How does a small helical protein hold a surface where oily and charged side chains lie side by side? It has to cover exposed phenylalanines and aliphatic groups while finding partners for the acids, bases and backbone groups that it cuts off from water. The surface here belongs to an anti-anti-sigma factor from Pseudonocardia, and the binder is a 77-residue miniprotein.

Target sequence: MPESSRLPDPGRPSGRGVRLRVTHLHPRPDVAVVAPVGEMDSVGAPAVADRVRELVGCCECLVLDMRRVTFLDAGGIHALLDGARAARAVTTRLLVVGLDPAFHRVLRICGVESELTLTGVADGERAAGVPLPAPDDDLPDTDPPETDLPETKRPDTDRPVAGA

Starting binder: MEEFEEIMRVFYIIEREYRDRFPEYPELYEKYRAFMRKILRGDLTEEEERELIREFRDFLEDFFRRNGLGELLRFFQ

Predicted complex (target, then binder):
Amino acid sequence: MPESSRLPDPGRPSGRGVRLRVTHLHPRPDVAVVAPVGEMDSVGAPAVADRVRELVGCCECLVLDMRRVTFLDAGGIHALLDGARAARAVTTRLLVVGLDPAFHRVLRICGVESELTLTGVADGERAAGVPLPAPDDDLPDTDPPETDLPETKRPDTDRPVAGA
Amino acid sequence: MEEFEEIMRVFYIIEREYRDRFPEYPELYEKYRAFMRKILRGDLTEEEERELIREFRDFLEDFFRRNGLGELLRFFQ
């Protein structure tokens, strides 16, 4: 069994406390994309910072794709700042892309907006040299928000073409 | 806004050093998450937001005093 001792036990002390998944890929040898999915709070956000720290030494540009981040608090902001500092220390460019405007405003209120390079998705794609991955946001069994907004595409609404 | 920064700072400390030290943490955390969700929704006026932030800060001060967490009050000027 290769690396069986590397695979974690389900040693996560509280499965419910992990409302964040972190994926990453290398669309180019010198570019990494890290894509958190879920809530960047004090419980989940350290995994983002750790992943960024692991990757900054082996890439020239790291894109942090925040399009699927649904919650951001002090822990999340700290993880973003830790990542930015780690990237600066080794001259890796860190781009934070796809942040919801309301979250962007939270960074501004906290006075940390200038510590980060916040860009649109297109700039992140330009820096990566490839399109960013499509979001895969179907998390199993998260309590749906009260208005689990129309997530199902309802194109099947049959429209008589009547052209009226 | 300096009050919002104070709240964020104190919760960062609570999450790292205090959450296992008092049984009321789950209740506090739920209120904190509700507060953050209102901020993150982004549909408040500036005045509504300021009032929400001050109300939550006042709640935290009272909560810390009632639960033996007075040392955390140093984060509120």
């Amino acid at each position: 069994m290769p690396e069986s001792s590397r695979l974690p036990d389900p040693g996560r002390p509280s499965g419910r406390g992990v409302r964040l998944r972190v994926t990453h890929l290398h669309p180019r040898p010198d570019v990494a994309v890290v894509a958190p999915v879920g809530e960047m709070d004090s419980v989940g956000a350290p995994a983002v910072a750790d992943r960024v720290r692991e990757l900054v030494g082996c890439c020239e540009c790291l894109v942090l794709d925040m399009r699927r981040v649904t919650f951001l608090d002090a822990g999340g902001i700290h993880a973003l700042l830790d990542g930015a500092r780690a990237a600066r220390a080794v001259t890796t460019r860190l781009l934070v892309v796809g942040l919801d405007p309301a979250f962007h405003r939270v960074l501004r209120i906290c006075g940390v907006e200038s510590e980060l390079t916040l860009t649109g998705v297109a700039d992140g794609e330009r820096a990566a040299g490839v399109p960013l991955p499509a979001p895969d946001d179907d998390l199993p069994d998260t309590d749906p928000p009260e208005t689990d907004l129309p997530e199902t595409k309802r194109p099947d609404t049959d429209r008589p073409v009547a052209g009226a | 806004m300096e009050e919002f920064e104070e709240i964020m700072r104190v919760f960062y400390i609570i999450e790292r050093e205090y959450r296992d030290r008092f049984p009321e943490y789950p209740e506090l955390y739920e209120k904190y998450r509700a507060f953050m969700r209102k901020i993150l929704r982004g549909d408040l006026t500036e005045e509504e937001e300021r009032e929400l932030i001050r109300e939550f800060r006042d709640f935290l001060e009272d909560f810390f005093r009632r639960n033996g967490l007075g040392e955390l009050l140093r984060f509120f000027q």

Every structure and outcome below is computed, and none is measured. Each step is compared with the working design, which is the best so far and is replaced only when a step improves on it.

Would L40I disrupt binding to the target? Yes, binding is predicted to weaken. L40, in the binder's second helix, rests against target F71, L72 and F103, and isoleucine loses L72. Branching nearer the backbone probably fits this patch less well.

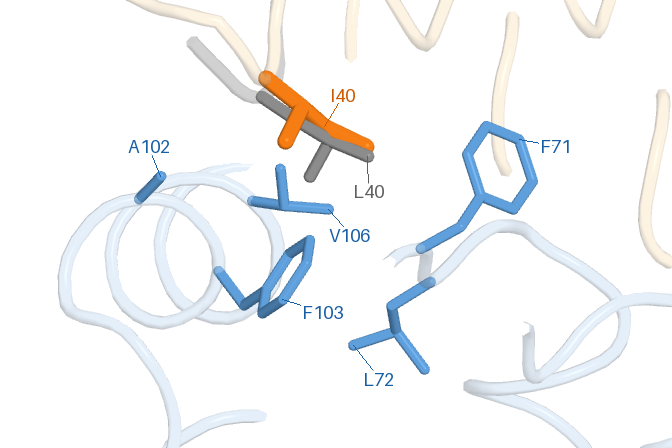
L40I beside target F71, L72, A102, F103 and V106, with the old side chain gray, the new one orange and target residues blue, as in all close-ups. Throughout, dashed lines are the polar contacts of just the one model drawn; the text counts only contacts that most of the models share.

What does M1S do to affinity? It lowers the predicted affinity. The binder's first residue lies against target I109, which serine hardly reaches, and binder M8 also loses target D73. Serine is probably too short and polar to cover the isoleucine.

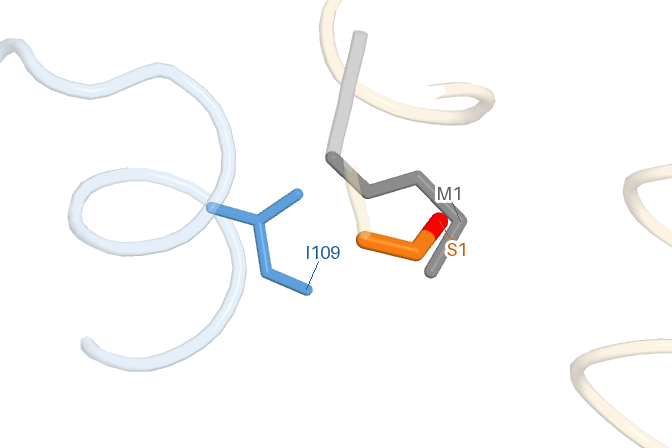
M1S beside target I109.

Would the Y29F/R41P variant bind more weakly or more strongly? Much more weakly, by prediction, and no reliable pose emerges. In helix 2, Y29 hydrogen-bonds to target D41, while R41 only grazes target A102. Phenylalanine lacks the hydroxyl and proline can distort a helix, so either change could be responsible.

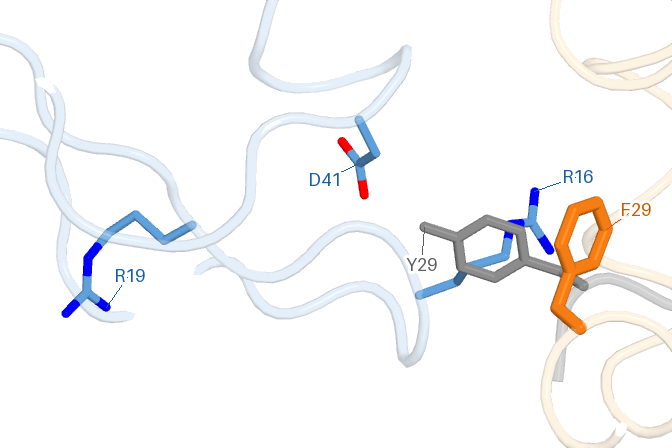
Y29F beside target R16, R19 and D41.

Does binding survive M1S/F75Y intact? No, it weakens in the model. Position 1 loses target I109, and position 75, in helix 4, makes no lasting contact with either ring. Among other rearrangements, binder Y25 gains a hydrogen bond to target S42 and binder F4 loses target V106. Since M1S alone is also unfavorable, F75Y need not be at fault.

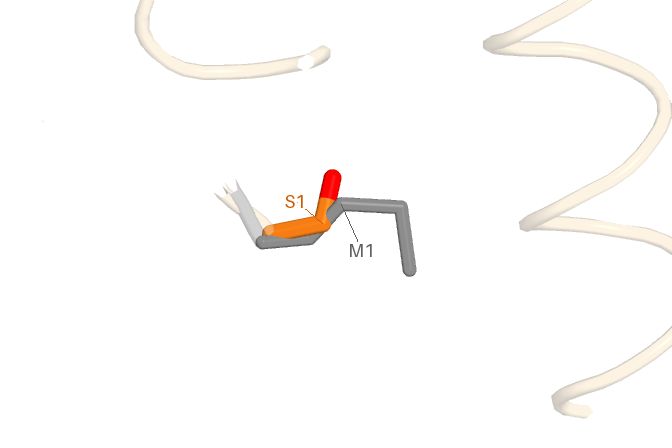
M1S with the old binder laid onto the new pose and no target residue near enough to draw.

How would affinity compare if the only change were E5R? The computed affinity is much higher. E5, in helix 1, only brushes target I109 and C110, whereas arginine hydrogen-bonds to the I109 backbone and packs against C110. Carbonyls near the end of a target helix plausibly welcome a long, positive donor more than an acid. E5R enters the working design.

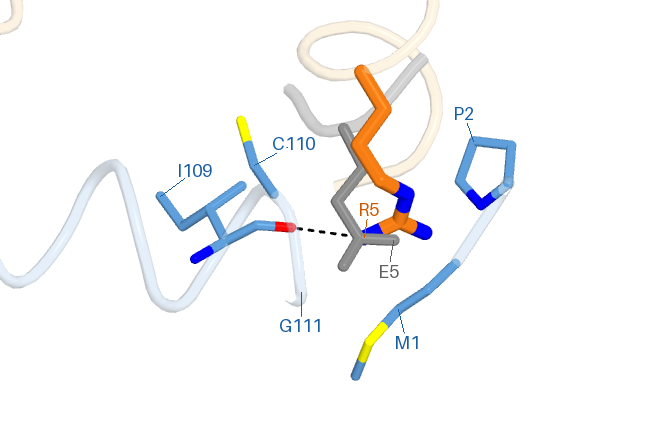
E5R beside target M1, P2, I109, C110 and G111.

Would Y29L/L40F compromise the binder's hold? Yes, the predicted hold is far weaker. Leucine at 29 gives up the hydrogen bond to target D41 and finds no stable replacement. Phenylalanine at 40 adds target A102 and V106 to its neighbors, but the pose moves. The lost bond, the bulkier ring or both may be the cause.

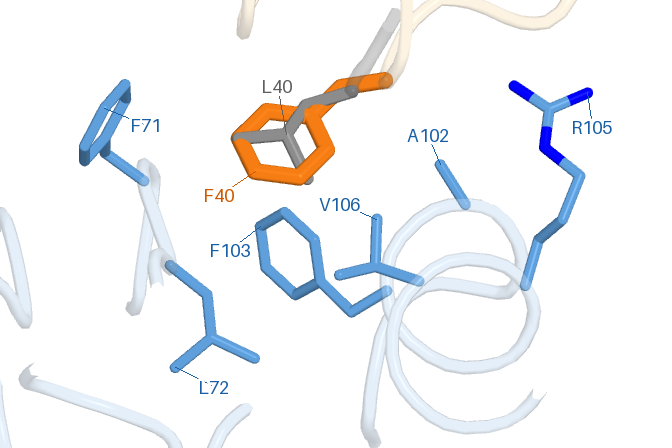
L40F beside target F71, L72, A102, F103, R105 and V106.

Would M8A disrupt binding? Yes, severely, according to the prediction. M8 reaches from helix 1 to target A74, and with alanine the complex has no dependable pose. A lone methyl group probably leaves a gap where methionine fills the interface.

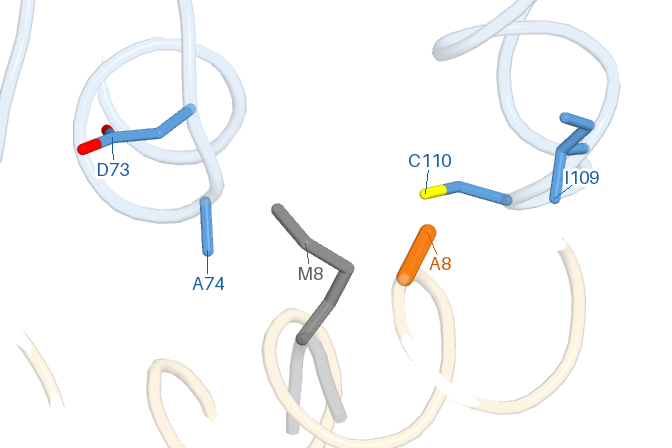
M8A beside target D73, A74, I109 and C110.

What does R41A do to affinity? The predicted affinity stays about the same. Arginine and alanine alike only skim target A102, so this helix 2 side chain seems to contribute little. The working design keeps R41.

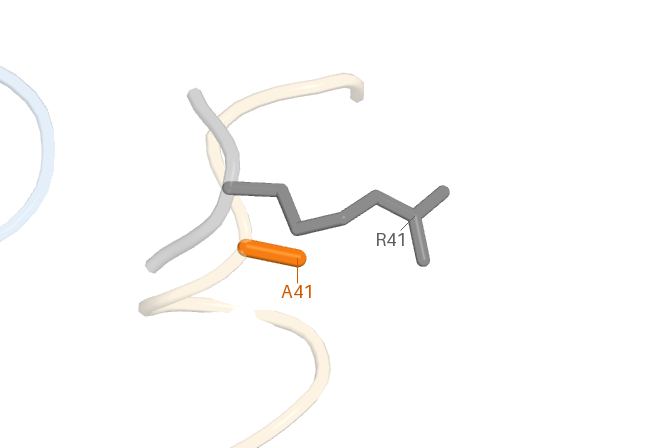
R41A, with no target residue near enough to draw.

Would the E49R variant bind more weakly or more strongly? It is expected to bind far more weakly. E49, in helix 3, forms a salt bridge with target R105. Arginine still touches R105 but sets positive charge against positive charge, and the pose shifts, probably through repulsion.

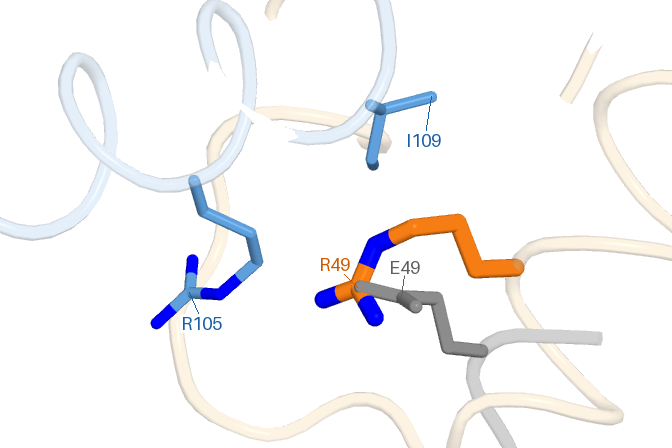
E49R beside target R105 and I109.

Does binding survive Y32H intact? Yes, and the model has it improving. Y32, in helix 2, packs against target D73 and hydrogen-bonds to it. Histidine keeps the packing, adds target A74 and bonds to the A74 backbone instead. The binder resettles: its M8 gains a backbone hydrogen bond with target H78, its R19 bonds to the target S42 backbone, and its F11 meets A74 as its Y12 leaves. The smaller ring may allow a better seat, and Y32H is kept.

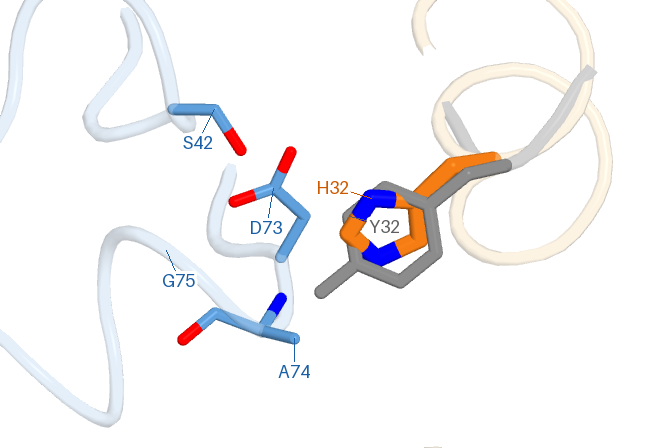
Y32H beside target S42, D73, A74 and G75, with the old binder laid onto the new pose.

How would affinity compare with R9D/E15N in helix 1? It is predicted to be higher. R9 has no lasting contact, and aspartate there just grazes target H78. Asparagine at 15 keeps glutamate's hydrogen bond to target S42 with less packing, while binder Y12 gains a bond to target D82. A short, neutral amide may suit the serine, but neither change can take the credit alone. Both are carried forward.

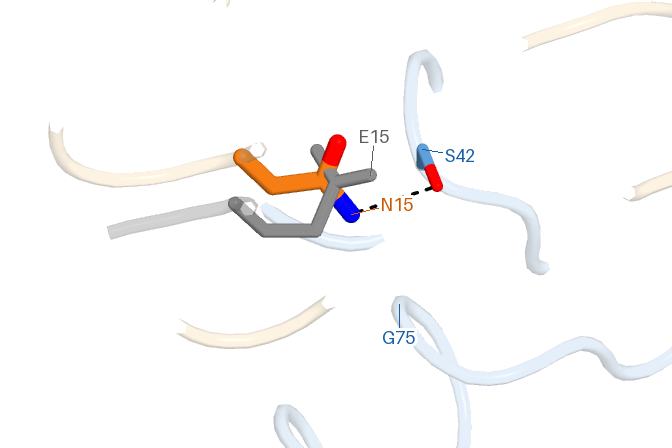
E15N beside target S42 and G75.

Would E49Q compromise the hold? Probably not, as the modelled hold is about the same. Glutamine gives up the salt bridge and only brushes target R105 and I109. Set beside E49R, this suggests that avoiding a positive charge here matters more than making the bridge. E49 stays.

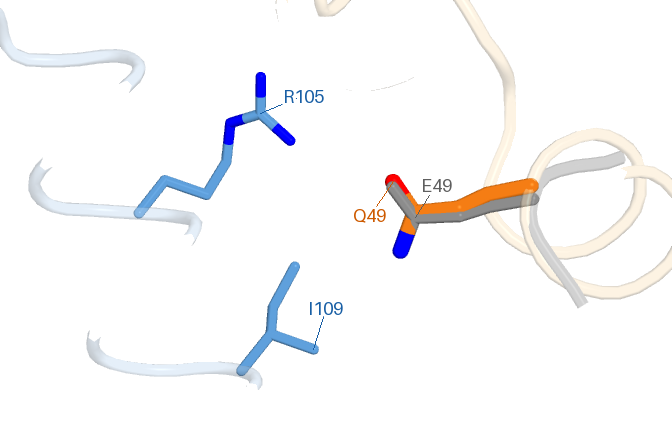
E49Q beside target R105 and I109.

Would R41A disrupt binding in the present working design? No, predicted binding again looks undisturbed. Neither side chain now has a persistent contact with the target, which fits a position outside the interface. R41 remains.

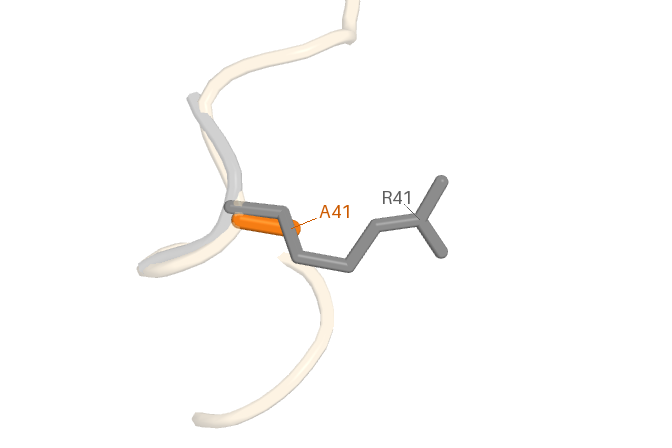
R41A, with no target residue close enough to appear.

What does D9N do to affinity? It leaves the computed affinity roughly unchanged. The faint contact with target H78 disappears, as does the bond from binder Y12 to target D82. Neither that bond nor a negative charge at 9 appears essential, though D9 is retained.

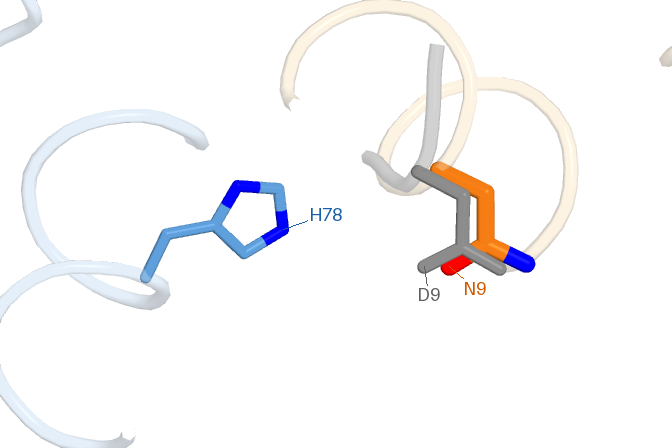
D9N beside target H78.

Would the R33M variant bind more weakly or more strongly? More weakly, the model suggests. R33, in helix 2, forms salt bridges with target E39 and D41 and lies on target F71, despite the like charge of target R19 nearby. Methionine keeps only F71, and contacts reshuffle around helix 1. Pairing with the two acids apparently outweighs the repulsion.

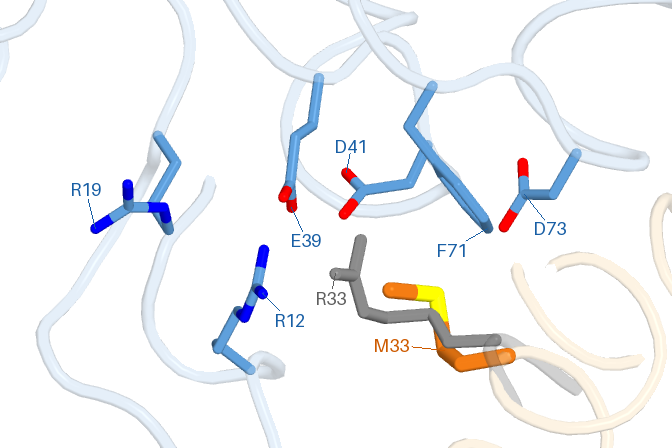
R33M beside target R12, R19, E39, D41, F71 and D73.

Does binding survive R33Y intact? No, it is predicted to weaken. Tyrosine packs against target R16, E39 and F71 and hydrogen-bonds to E39, and binder E30 gains a salt bridge with R16. Both of arginine's bridges are gone, however, and as with methionine, a neutral side chain seems unable to make up for them.

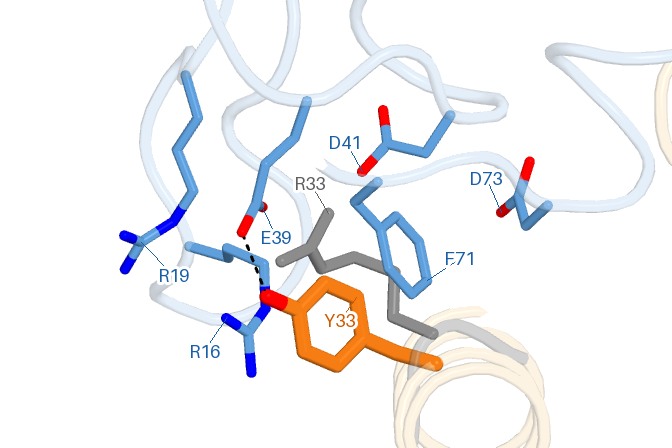
R33Y beside target R16, R19, E39, D41, F71 and D73.

How would affinity compare with M8Y as the only change? The modelled affinity is lower. Tyrosine keeps target A74 and C110 and also packs against I77 and H78, but the backbone bond to H78 goes. Binder R5 loses its bond to the target backbone, now at C110, and binder F11 and Y12 lose A74 and D82 respectively. A rigid ring probably displaces neighbors that flexible methionine accommodates.

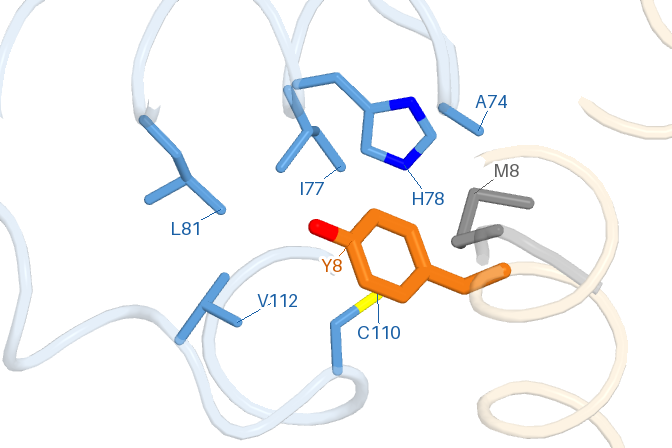
M8Y beside target A74, I77, H78, L81, C110 and V112.

Would N15L compromise the hold? Yes, the predicted loss is large. Leucine touches target S42 and G75 but cannot hydrogen-bond through its side chain. The pose shifts, and binder R19 and Y29 both lose S42. Glutamate and asparagine each bond to this serine, so it seems to need a polar partner.

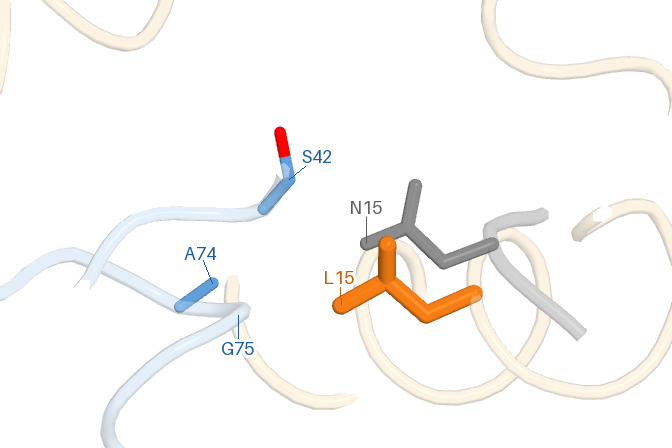
N15L beside target S42, A74 and G75.

The best design overall is E5R/R9D/E15N/Y32H. It is predicted to bind far better than the starting binder, with a confidently modelled interface.

Its sequence: MEEFREIMDVFYIINREYRDRFPEYPELYEKHRAFMRKILRGDLTEEEERELIREFRDFLEDFFRRNGLGELLRFFQ

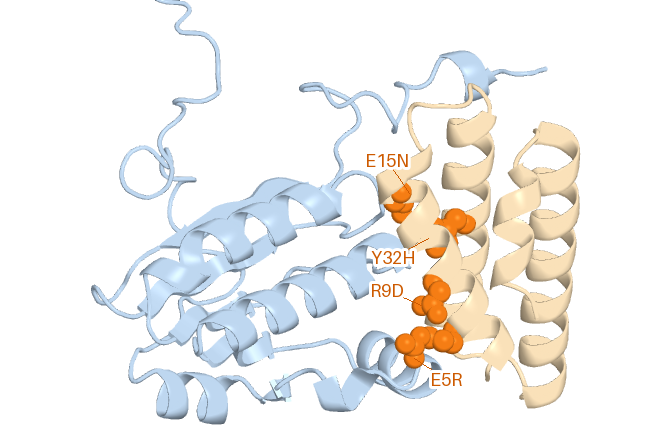
The whole final complex, with the target pale blue, the binder pale orange and the side chains that differ from the start as orange spheres.

What, then, does this target want? The predictions favor well-fitted nonpolar side chains: methionine at binder position 1, a flexible methionine at 8 against target A74 and C110, and leucine at 40 on target F71 and F103. Binder F4 and M36 add to this packing, although neither is varied.

Around that core, the predictions favor arginine at 5 for the target backbone near I109 and C110, histidine at 32 for the A74 backbone, a polar residue such as asparagine at 15 for S42, and arginine at 33 for E39 and D41. Tyrosine at 29, bonded to target D41, is prudent to keep, though it is only ever changed alongside another residue. Position 41 tolerates alanine, and 9 and 49 accept an acid or its amide.

The predictions argue against a positive charge facing target R105, a neutral residue at 33, leucine at 15, isoleucine at 40, serine at 1, and either a tiny side chain or a bulky ring at 8. Touching more of the target is no guarantee of better predicted binding when hydrogen bonds or salt bridges are given up in exchange.